Mutating a nanobody against an RcnB family protein

Target, an RcnB family protein from Pseudomonadota: MEPPRGIEQRPREFDRGYFAHNFQAHRGYRIGPWRAPPGYAYRRWHYGEFLPRAYWGPEFVLADFWLFGLDIPPVGYEWVRYGPDALLIDLRSGEVVQSVYDNFL

Starting nanobody, numbered sequentially along the chain: EVQLVESGGGLVQAGGSLRLSCVASGINVDDHPLAWYRQPPGNERDWVATIYEDRIHYADSVKGRFTVSRDNAKNTLYLQMNSLEPEDTATYYCWDFWNEIWGQGTLVTVSS

Backbone model:
Amino acid sequence: MEPPRGIEQRPREFDRGYFAHNFQAHRGYRIGPWRAPPGYAYRRWHYGEFLPRAYWGPEFVLADFWLFGLDIPPVGYEWVRYGPDALLIDLRSGEVVQSVYDNFL
Amino acid sequence: EVQLVESGGGLVQAGGSLRLSCVASGINVDDHPLAWYRQPPGNERDWVATIYEDRIHYADSVKGRFTVSRDNAKNTLYLQMNSLEPEDTATYYCWDFWNEIWGQGTLVTVSS
Repeated sequence: MEPPRGIEQRPREFDRGYFAHNFQAHRGYRIGPWRAPPGYAYRRWHYGEFLPRAYWGPEFVLADFWLFGLDIPPVGYEWVRYGPDALLIDLRSGEVVQSVYDNFL
Repeated sequence: EVQLVESGGGLVQAGGSLRLSCVASGINVDDHPLAWYRQPPGNERDWVATIYEDRIHYADSVKGRFTVSRDNAKNTLYLQMNSLEPEDTATYYCWDFWNEIWGQGTLVTVSS
């Protein structure tokens, strides 16, 4: 599946009112095994918490986020996989600005 | 060494108010994302509120009743808790997300 048309012209403005939410995914997507960082114990992350650096490295970025029902992230933000969840992260600080729980099988 | 020391907990009747303090050392309270968490008796720690830069976020259960603020001169984070309910009974903790450091906690008991 090809990337959405707007991916090259990602929003430059972050609308925190639109993003500041935790969602329960309506379906799970099968995308293969996830390799947790050392010391991992699953918990749900809330918007407004900050993810430890070990969890938002490049290896966790969902570059193909559109395949999994996720919106185009604004510039400076990326979706990362965290166990069954997708987390929208401010790459400058580690801030979780949106969570989508149980998005992956 | 980074330290966070909470105070201001105590016994209060439902509908009452308390202000908690978290005195920081080893960091400046305006430089780090800091949070309040609470742990009700026999339960896990729950996120309450975060402050970072000019942004504050609250858990839905406390919105409109709790207010986070900072006093940079005293290097202190505050949690003003109004309209307290018995369900707010918990040990309240200050947390530094970047150093991953907890304070020792301060107990709040809300009686009906």

Every structure and binding effect described here is predicted by computation, not measured.

Q: In the binder, Thr50 (CDR2) hydrogen-bonds to the backbone of target Gly48 and touches target Phe50, while Phe97 (CDR3) lies against target Glu49 and Phe50. What does T50S/F97Y do?

A: Predicted affinity rises, and this design becomes the template, the base for further mutations. Ser50 keeps the backbone bond. Tyr97 adds a hydrogen bond to target Glu49 and contact with target Trp45, and the binder's framework Tyr37 gains a bond to target Arg43. The new hydroxyl plausibly helps, though neither mutation is isolated here.

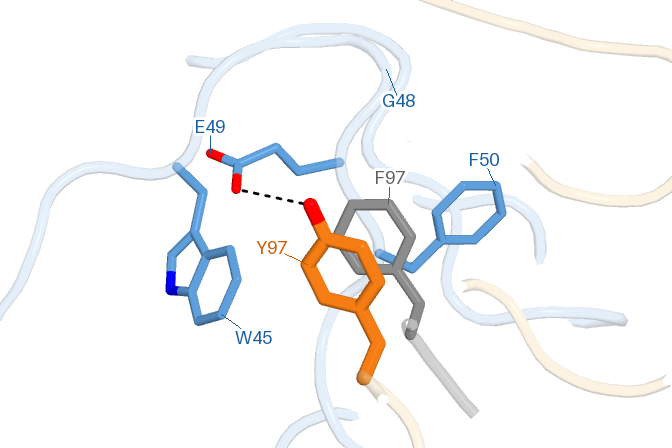
F97Y beside target Trp45, Glu49 and Phe50, with the old side chain gray, the new one orange and the target blue. Here and below, any dashes link polar atoms that lie close in one sampled model; only those that persist from model to model count as bonds in the text.

Q: Binder Tyr97 touches target Trp45, Glu49 and Phe50. What follows from Y97N?

A: Predicted affinity is about unchanged, and the template stays. In a shifted pose, Asn97 touches target Phe50 and hydrogen-bonds to the backbone of target Ser93, perhaps offsetting the lost bonds to target Glu49 and Arg43.

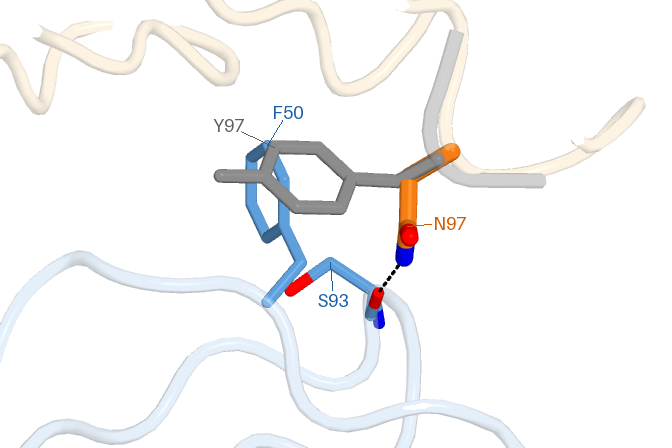
Y97N near target Phe50 and Ser93, with the old binder laid onto the new pose.

Q: In CDR2, Tyr52 touches target Phe50 and Ser93, Arg55 pairs with target Glu95 near target Arg16, and His57 rests on target Gly48. How does Y52W/R55N/H57G fare?

A: The modelled interaction gets much weaker. Trp52 retains target Phe50 and Asn55 bonds to target Arg16, but the salt bridge goes and Gly57 makes no lasting contact. Binder Tyr97 also loses its bond to target Glu49, so several losses probably add up.

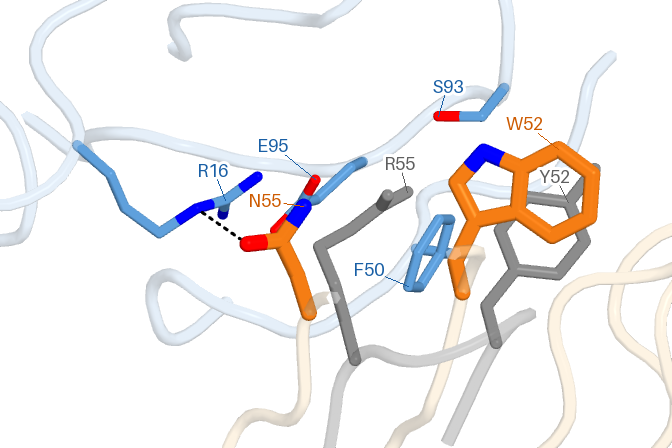
R55N and Y52W with target Arg16, Phe50, Ser93 and Glu95.

Q: Binder Ser50 bonds to target Gly48, and Glu100 in CDR3 touches target Pro52. What about S50W/E100F?

A: Predicted affinity falls sharply. The nanobody docks differently, with Trp50 on target Pro3, Ile7 and Trp66, and Phe100 on target Arg10 and Val75. Tryptophan may be too large for the space serine occupies.

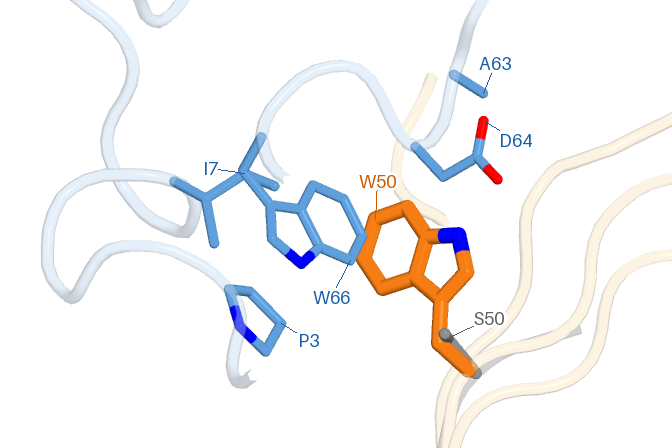
S50W near target Pro3, Ile7 and Trp66, with the old binder laid onto the new pose.

Q: Binder Tyr52 and Tyr97 both contact target Phe50. What happens with Y52H/Y97E?

A: The modelled interaction becomes far weaker. The pose shifts, leaving His52 only target Ser93 and Glu97 only target Phe50, while binder Trp98 lets go of target Ser93. A carboxylate is probably a poor replacement for a group that donates a hydrogen bond to target Glu49.

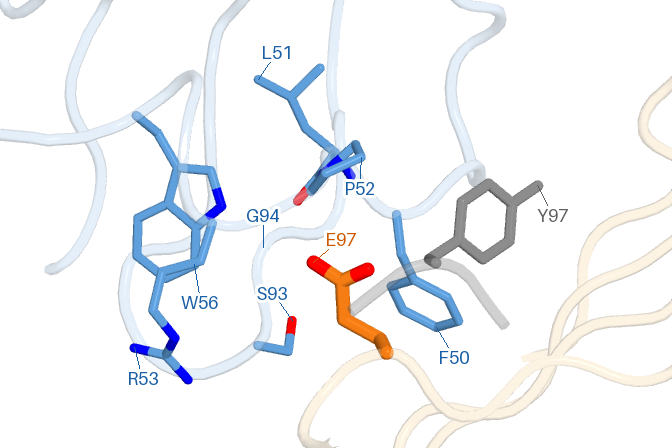
Y97E with target Phe50, Pro52 and Ser93.

Q: Pro33 in CDR1 touches target Phe50, binder Arg55 pairs with target Glu95, and Trp98 in CDR3 contacts target Arg53 and bonds to target Ser93. What does P33V/R55I/W98Y bring?

A: Predicted affinity falls steeply, and no reliable pose emerges. Disturbing three contact points at once may be too much, but their shares cannot be separated.

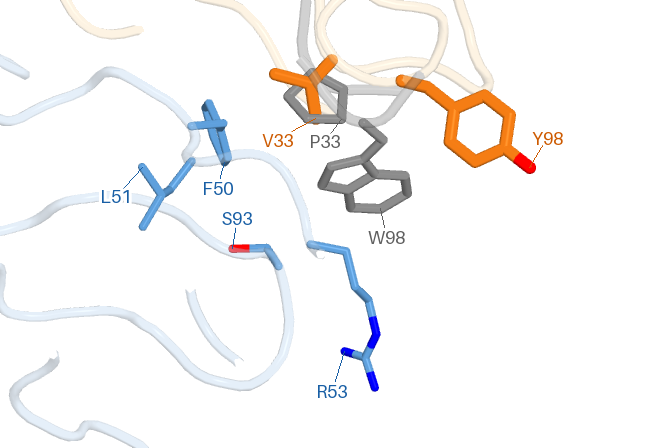
W98Y and P33V with target Phe50, Arg53 and Ser93.

Q: Binder Arg55 lies near both target Glu95 and Arg16, while Asp54 (CDR2) and Asn99 (CDR3) have no stable target contacts. What is the effect of D54E/R55E/N99D?

A: The modelled interaction gets stronger, and all three mutations join the template. Glu55 forms a salt bridge with target Arg16, although it now sits near the like charge of target Glu95. Binder His57 gains a hydrogen bond to that glutamate, and Ser50 reaches target Phe50. Glu54 and Asp99 remain out of contact, so the charge reversal is the likeliest cause, though it is not tested alone.

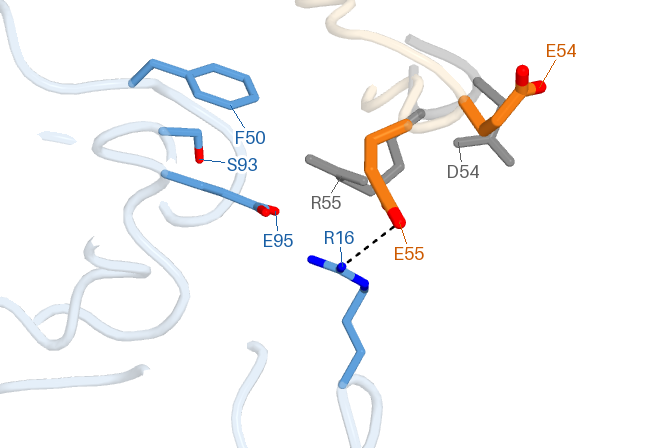
R55E and D54E with target Arg16 and Glu95.

Q: Binder Tyr52 touches target Phe50 and Ser93, and Tyr97 bonds to target Glu49. How does Y52R/Y97R compare?

A: Predicted affinity falls a long way, with no dependable pose. Two flexible, charged side chains probably cover target Phe50 less well than two rings.

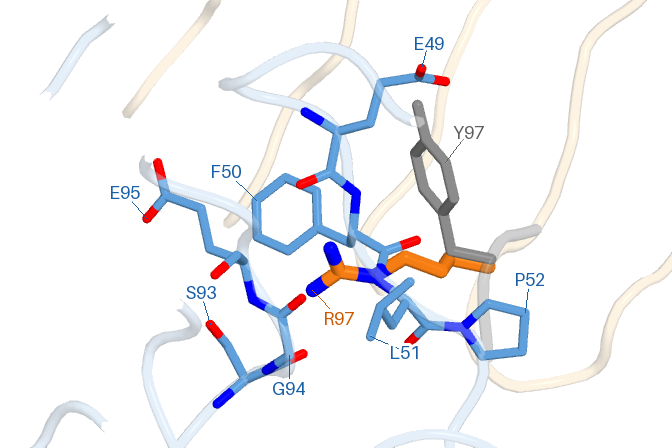
Y97R near target Glu49 and Phe50, with the variant laid onto the template's pose.

Q: Binder Ser50 and Trp98 hydrogen-bond to the target backbone at Gly48 and Ser93, respectively. What comes of S50K/W98T?

A: The modelled interaction is much weaker, and the binder cannot be placed with confidence. Lysine may crowd the target loop, while threonine probably lacks tryptophan's reach.

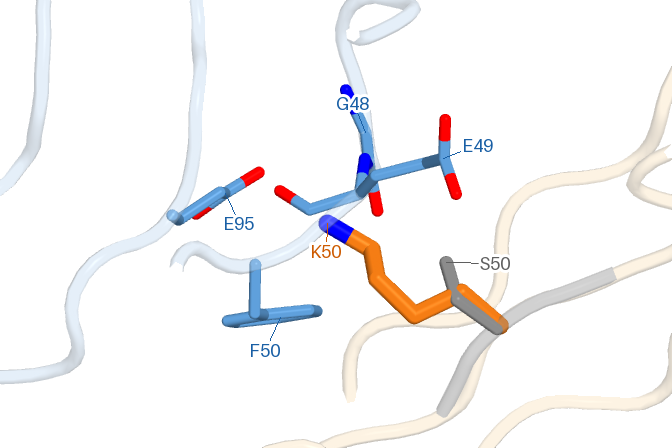
S50K near target Gly48 and Phe50, superposed on the template's pose.

Q: Binder Pro33, Tyr52 and Tyr97 all meet target Phe50. What does P33Q/Y52D/Y97R do?

A: There is a large fall in predicted affinity, and the pose is uncertain. Polar and charged replacements presumably make poor surroundings for that hydrophobic ring.

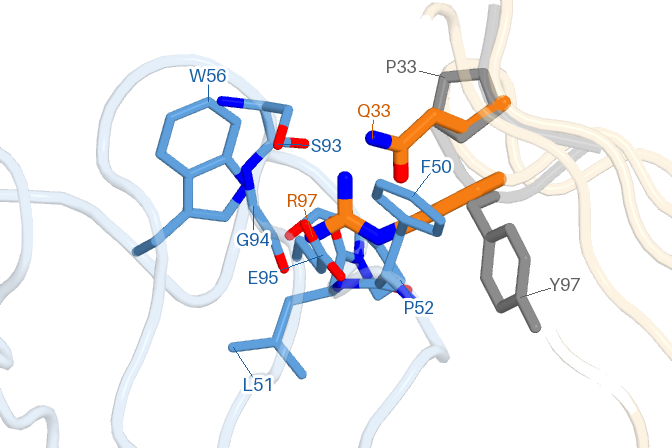
Y97R and P33Q near target Phe50 and Ser93, superposed on the template's pose.

Q: Binder Tyr52 lies against target Phe50 and Ser93. What happens with Y52I alone?

A: Predicted affinity falls sharply, leaving no trustworthy pose. Hydrophobicity alone seems insufficient here, and isoleucine, which branches close to the backbone, may fit badly where a flat ring fits well.

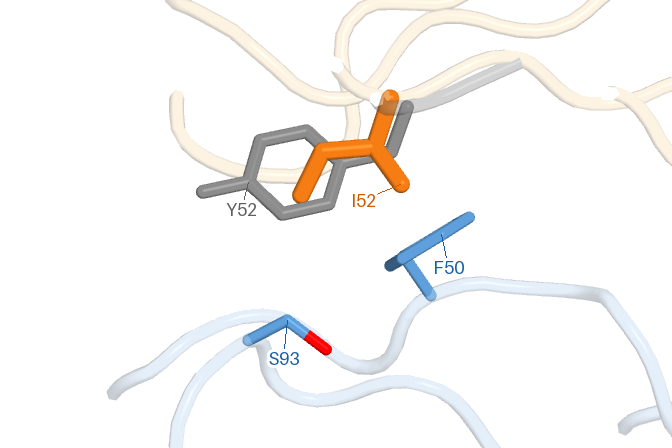
Y52I beside target Phe50 and Ser93.

Q: Binder Pro33 rests on target Phe50. How does P33M fare?

A: The modelled interaction gets far weaker, and the placement is unresolved. Proline's compact ring may both fit the target and restrain CDR1 in a way that long, flexible methionine cannot.

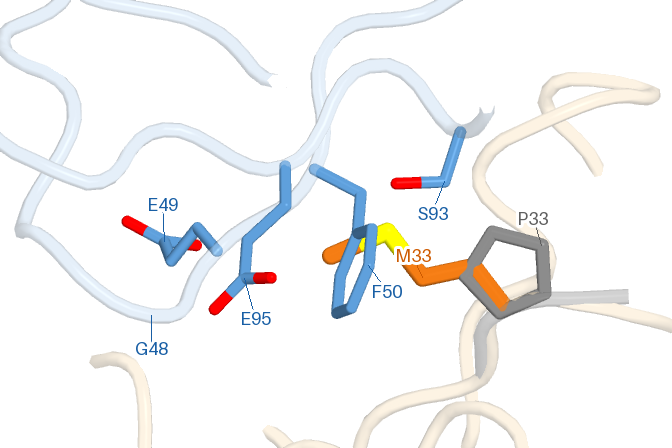
P33M near target Phe50 and Ser93, superposed on the template's pose.

Q: Binder Tyr52 touches target Phe50 and Ser93, and Trp98 touches target Arg53 and Ser93. What follows from Y52A/W98D?

A: Predicted affinity falls. Ala52 still meets target Phe50, but Asp98 has no lasting contact, and binder Glu55 loses its salt bridge. Lost aromatic surface is a likely cause. The fall is smaller than with Y52I, suggesting that position 52 tolerates a small side chain better than an ill-fitting one.

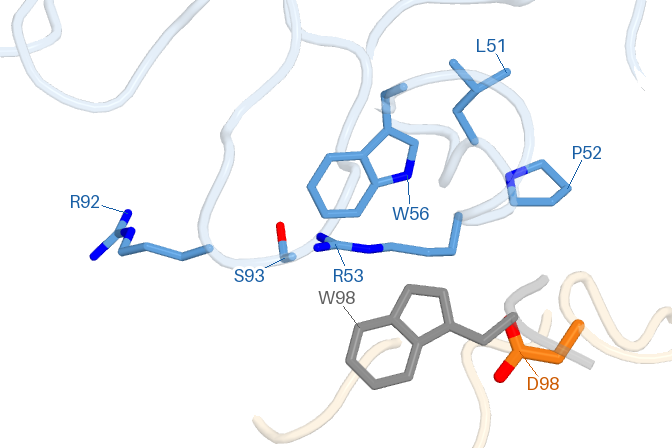
W98D with target Pro52, Arg53 and Ser93.

Q: Binder Pro33 touches target Phe50, His57 bonds to target Glu95, and Tyr97 bonds to target Glu49. What about P33N/H57T/Y97L?

A: A much weaker modelled interaction results, without a reliable pose. Leucine cannot supply tyrosine's hydrogen bond, and losing the proline may add to the cost.

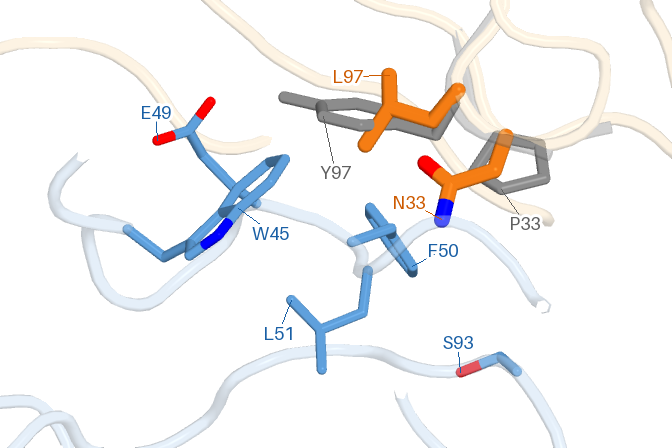
Y97L and P33N near target Trp45, Glu49 and Phe50, superposed on the template's pose.

Q: Binder Ser50 bonds to target Gly48 and, like Tyr52, touches target Phe50. What does S50D/Y52E bring?

A: Predicted affinity falls greatly, and the docking is uncertain. The two carboxylates would probably be costly to bury against a phenyl ring, and target Glu49 and Glu95 may repel them.

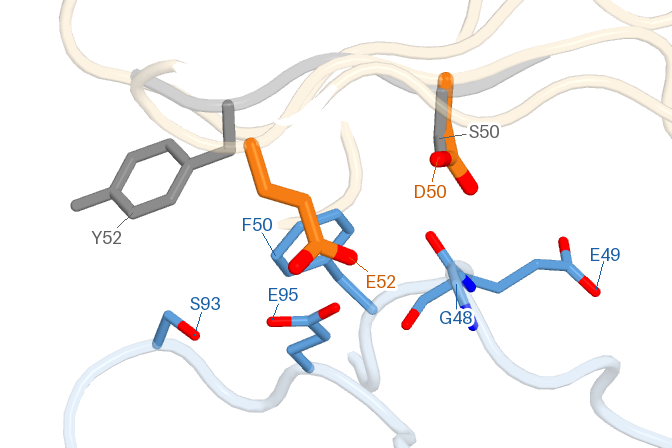
Y52E and S50D near target Glu49, Phe50 and Glu95, superposed on the template's pose.

Q: Binder Glu55, His57 and Tyr97 make polar contacts with target Arg16, Glu95 and Glu49, respectively. How does E55Y/H57Q/Y97V compare?

A: The modelled interaction gets weaker. Tyr55 touches target Arg16, Gln57 target Gly48 and Val97 target Phe50, but the salt bridge and both hydrogen bonds are gone. Packing alone apparently does not replace them.

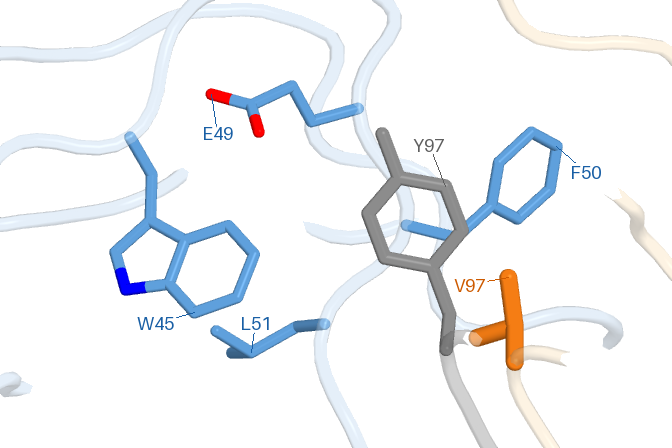
Y97V with target Trp45, Glu49 and Phe50.

Q: Binder Pro33 and Tyr97 contact target Phe50, and Glu55 pairs with target Arg16. What comes of P33V/E55I/Y97N?

A: Predicted affinity falls heavily, with no settled pose. Y97N alone is about neutral in an earlier template, so suspicion rests more on the lost proline and the lost charge.

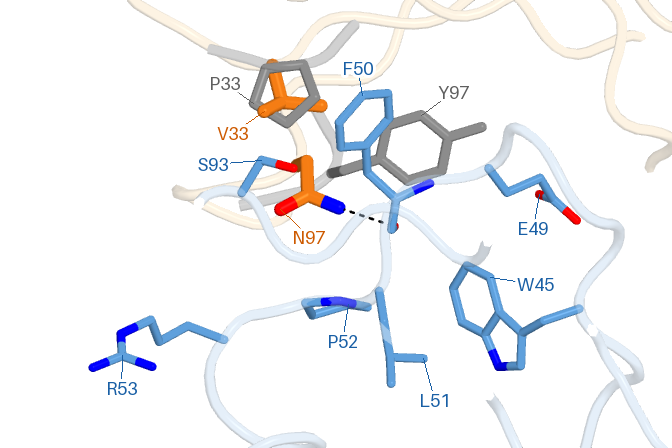
Y97N and P33V with target Glu49, Phe50 and Ser93.

Q: Binder Trp95 in CDR3 has no stable contact with the target. What does W95I do?

A: Predicted affinity rises, and Ile95 enters the template. It also stays out of contact, but binder Trp98 gains a backbone-to-backbone hydrogen bond with target Arg53. The effect is presumably indirect, with the smaller residue letting CDR3 settle against the target.

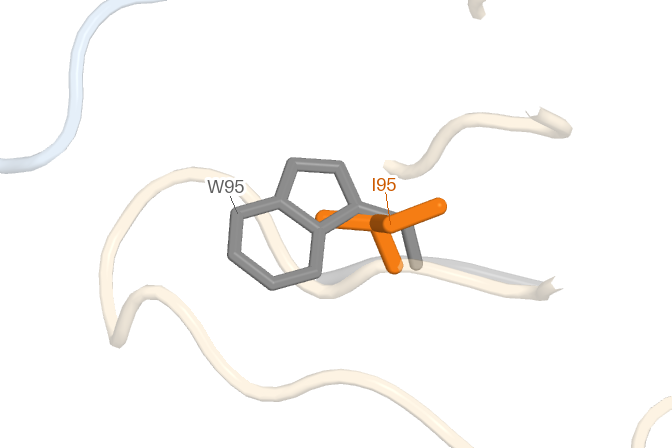
W95I, with no target residue close enough to be drawn.

Q: Binder Tyr97 touches target Trp45, Glu49 and Phe50 and hydrogen-bonds to that glutamate. What is the effect of Y97F?

A: The modelled interaction gets weaker. Phe97 touches the same three residues but loses the hydrogen bond. Since only the hydroxyl is removed, that bond probably contributes, which fits asparagine holding level when it finds another hydrogen-bond partner.

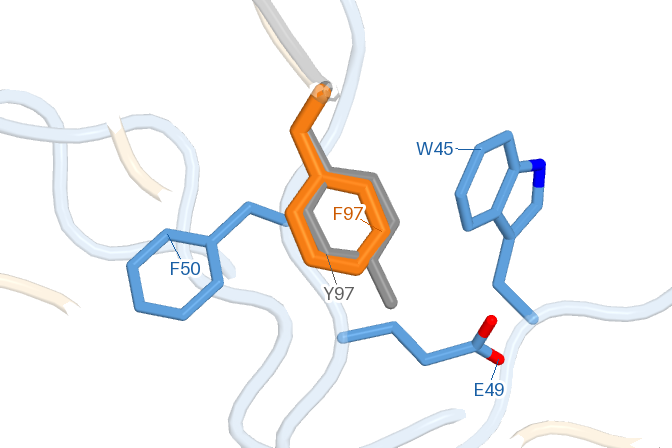
Y97F beside target Trp45, Glu49 and Phe50.

The best design carries T50S/D54E/R55E/W95I/F97Y/N99D. Its predicted affinity is far higher than the starting nanobody's, and its interface is modelled with confidence.

Final sequence: EVQLVESGGGLVQAGGSLRLSCVASGINVDDHPLAWYRQPPGNERDWVASIYEEEIHYADSVKGRFTVSRDNAKNTLYLQMNSLEPEDTATYYCIDYWDEIWGQGTLVTVSS

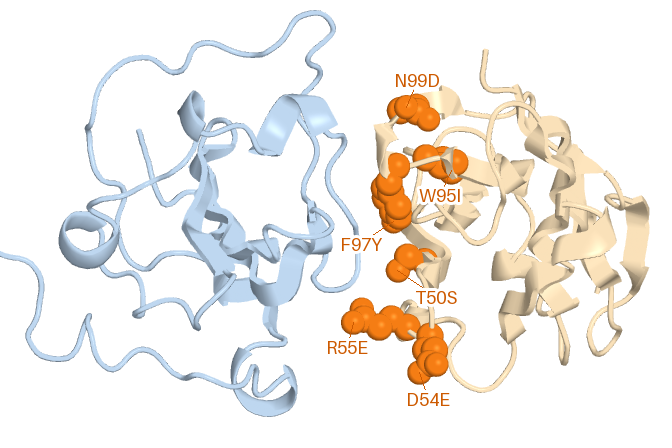
The final complex, with the target pale blue, the binder pale orange and side chains that differ from the start as orange spheres.

The predictions favor a binder that surrounds target Phe50 and hydrogen-bonds to the loop carrying it. On the binder, that means proline at 33, a small serine at 50 for the backbone of target Gly48, and tyrosines at 52 and 97, the latter bonding to target Glu49. Framework Tyr37 and Trp47 also contact this loop, though neither is varied.

Around that core, they favor binder Trp98 against target Arg53 and Ser93, Glu55 opposite target Arg16, and His57 bonded to target Glu95, although these preferences rest on combined mutations. Away from direct contact, isoleucine is preferred to tryptophan at binder position 95. The predictions argue against replacing binder Pro33, putting bulky or charged residues at 50, isoleucine or a charge at 52, or a charge at 97, and giving up polar bonds for packing alone.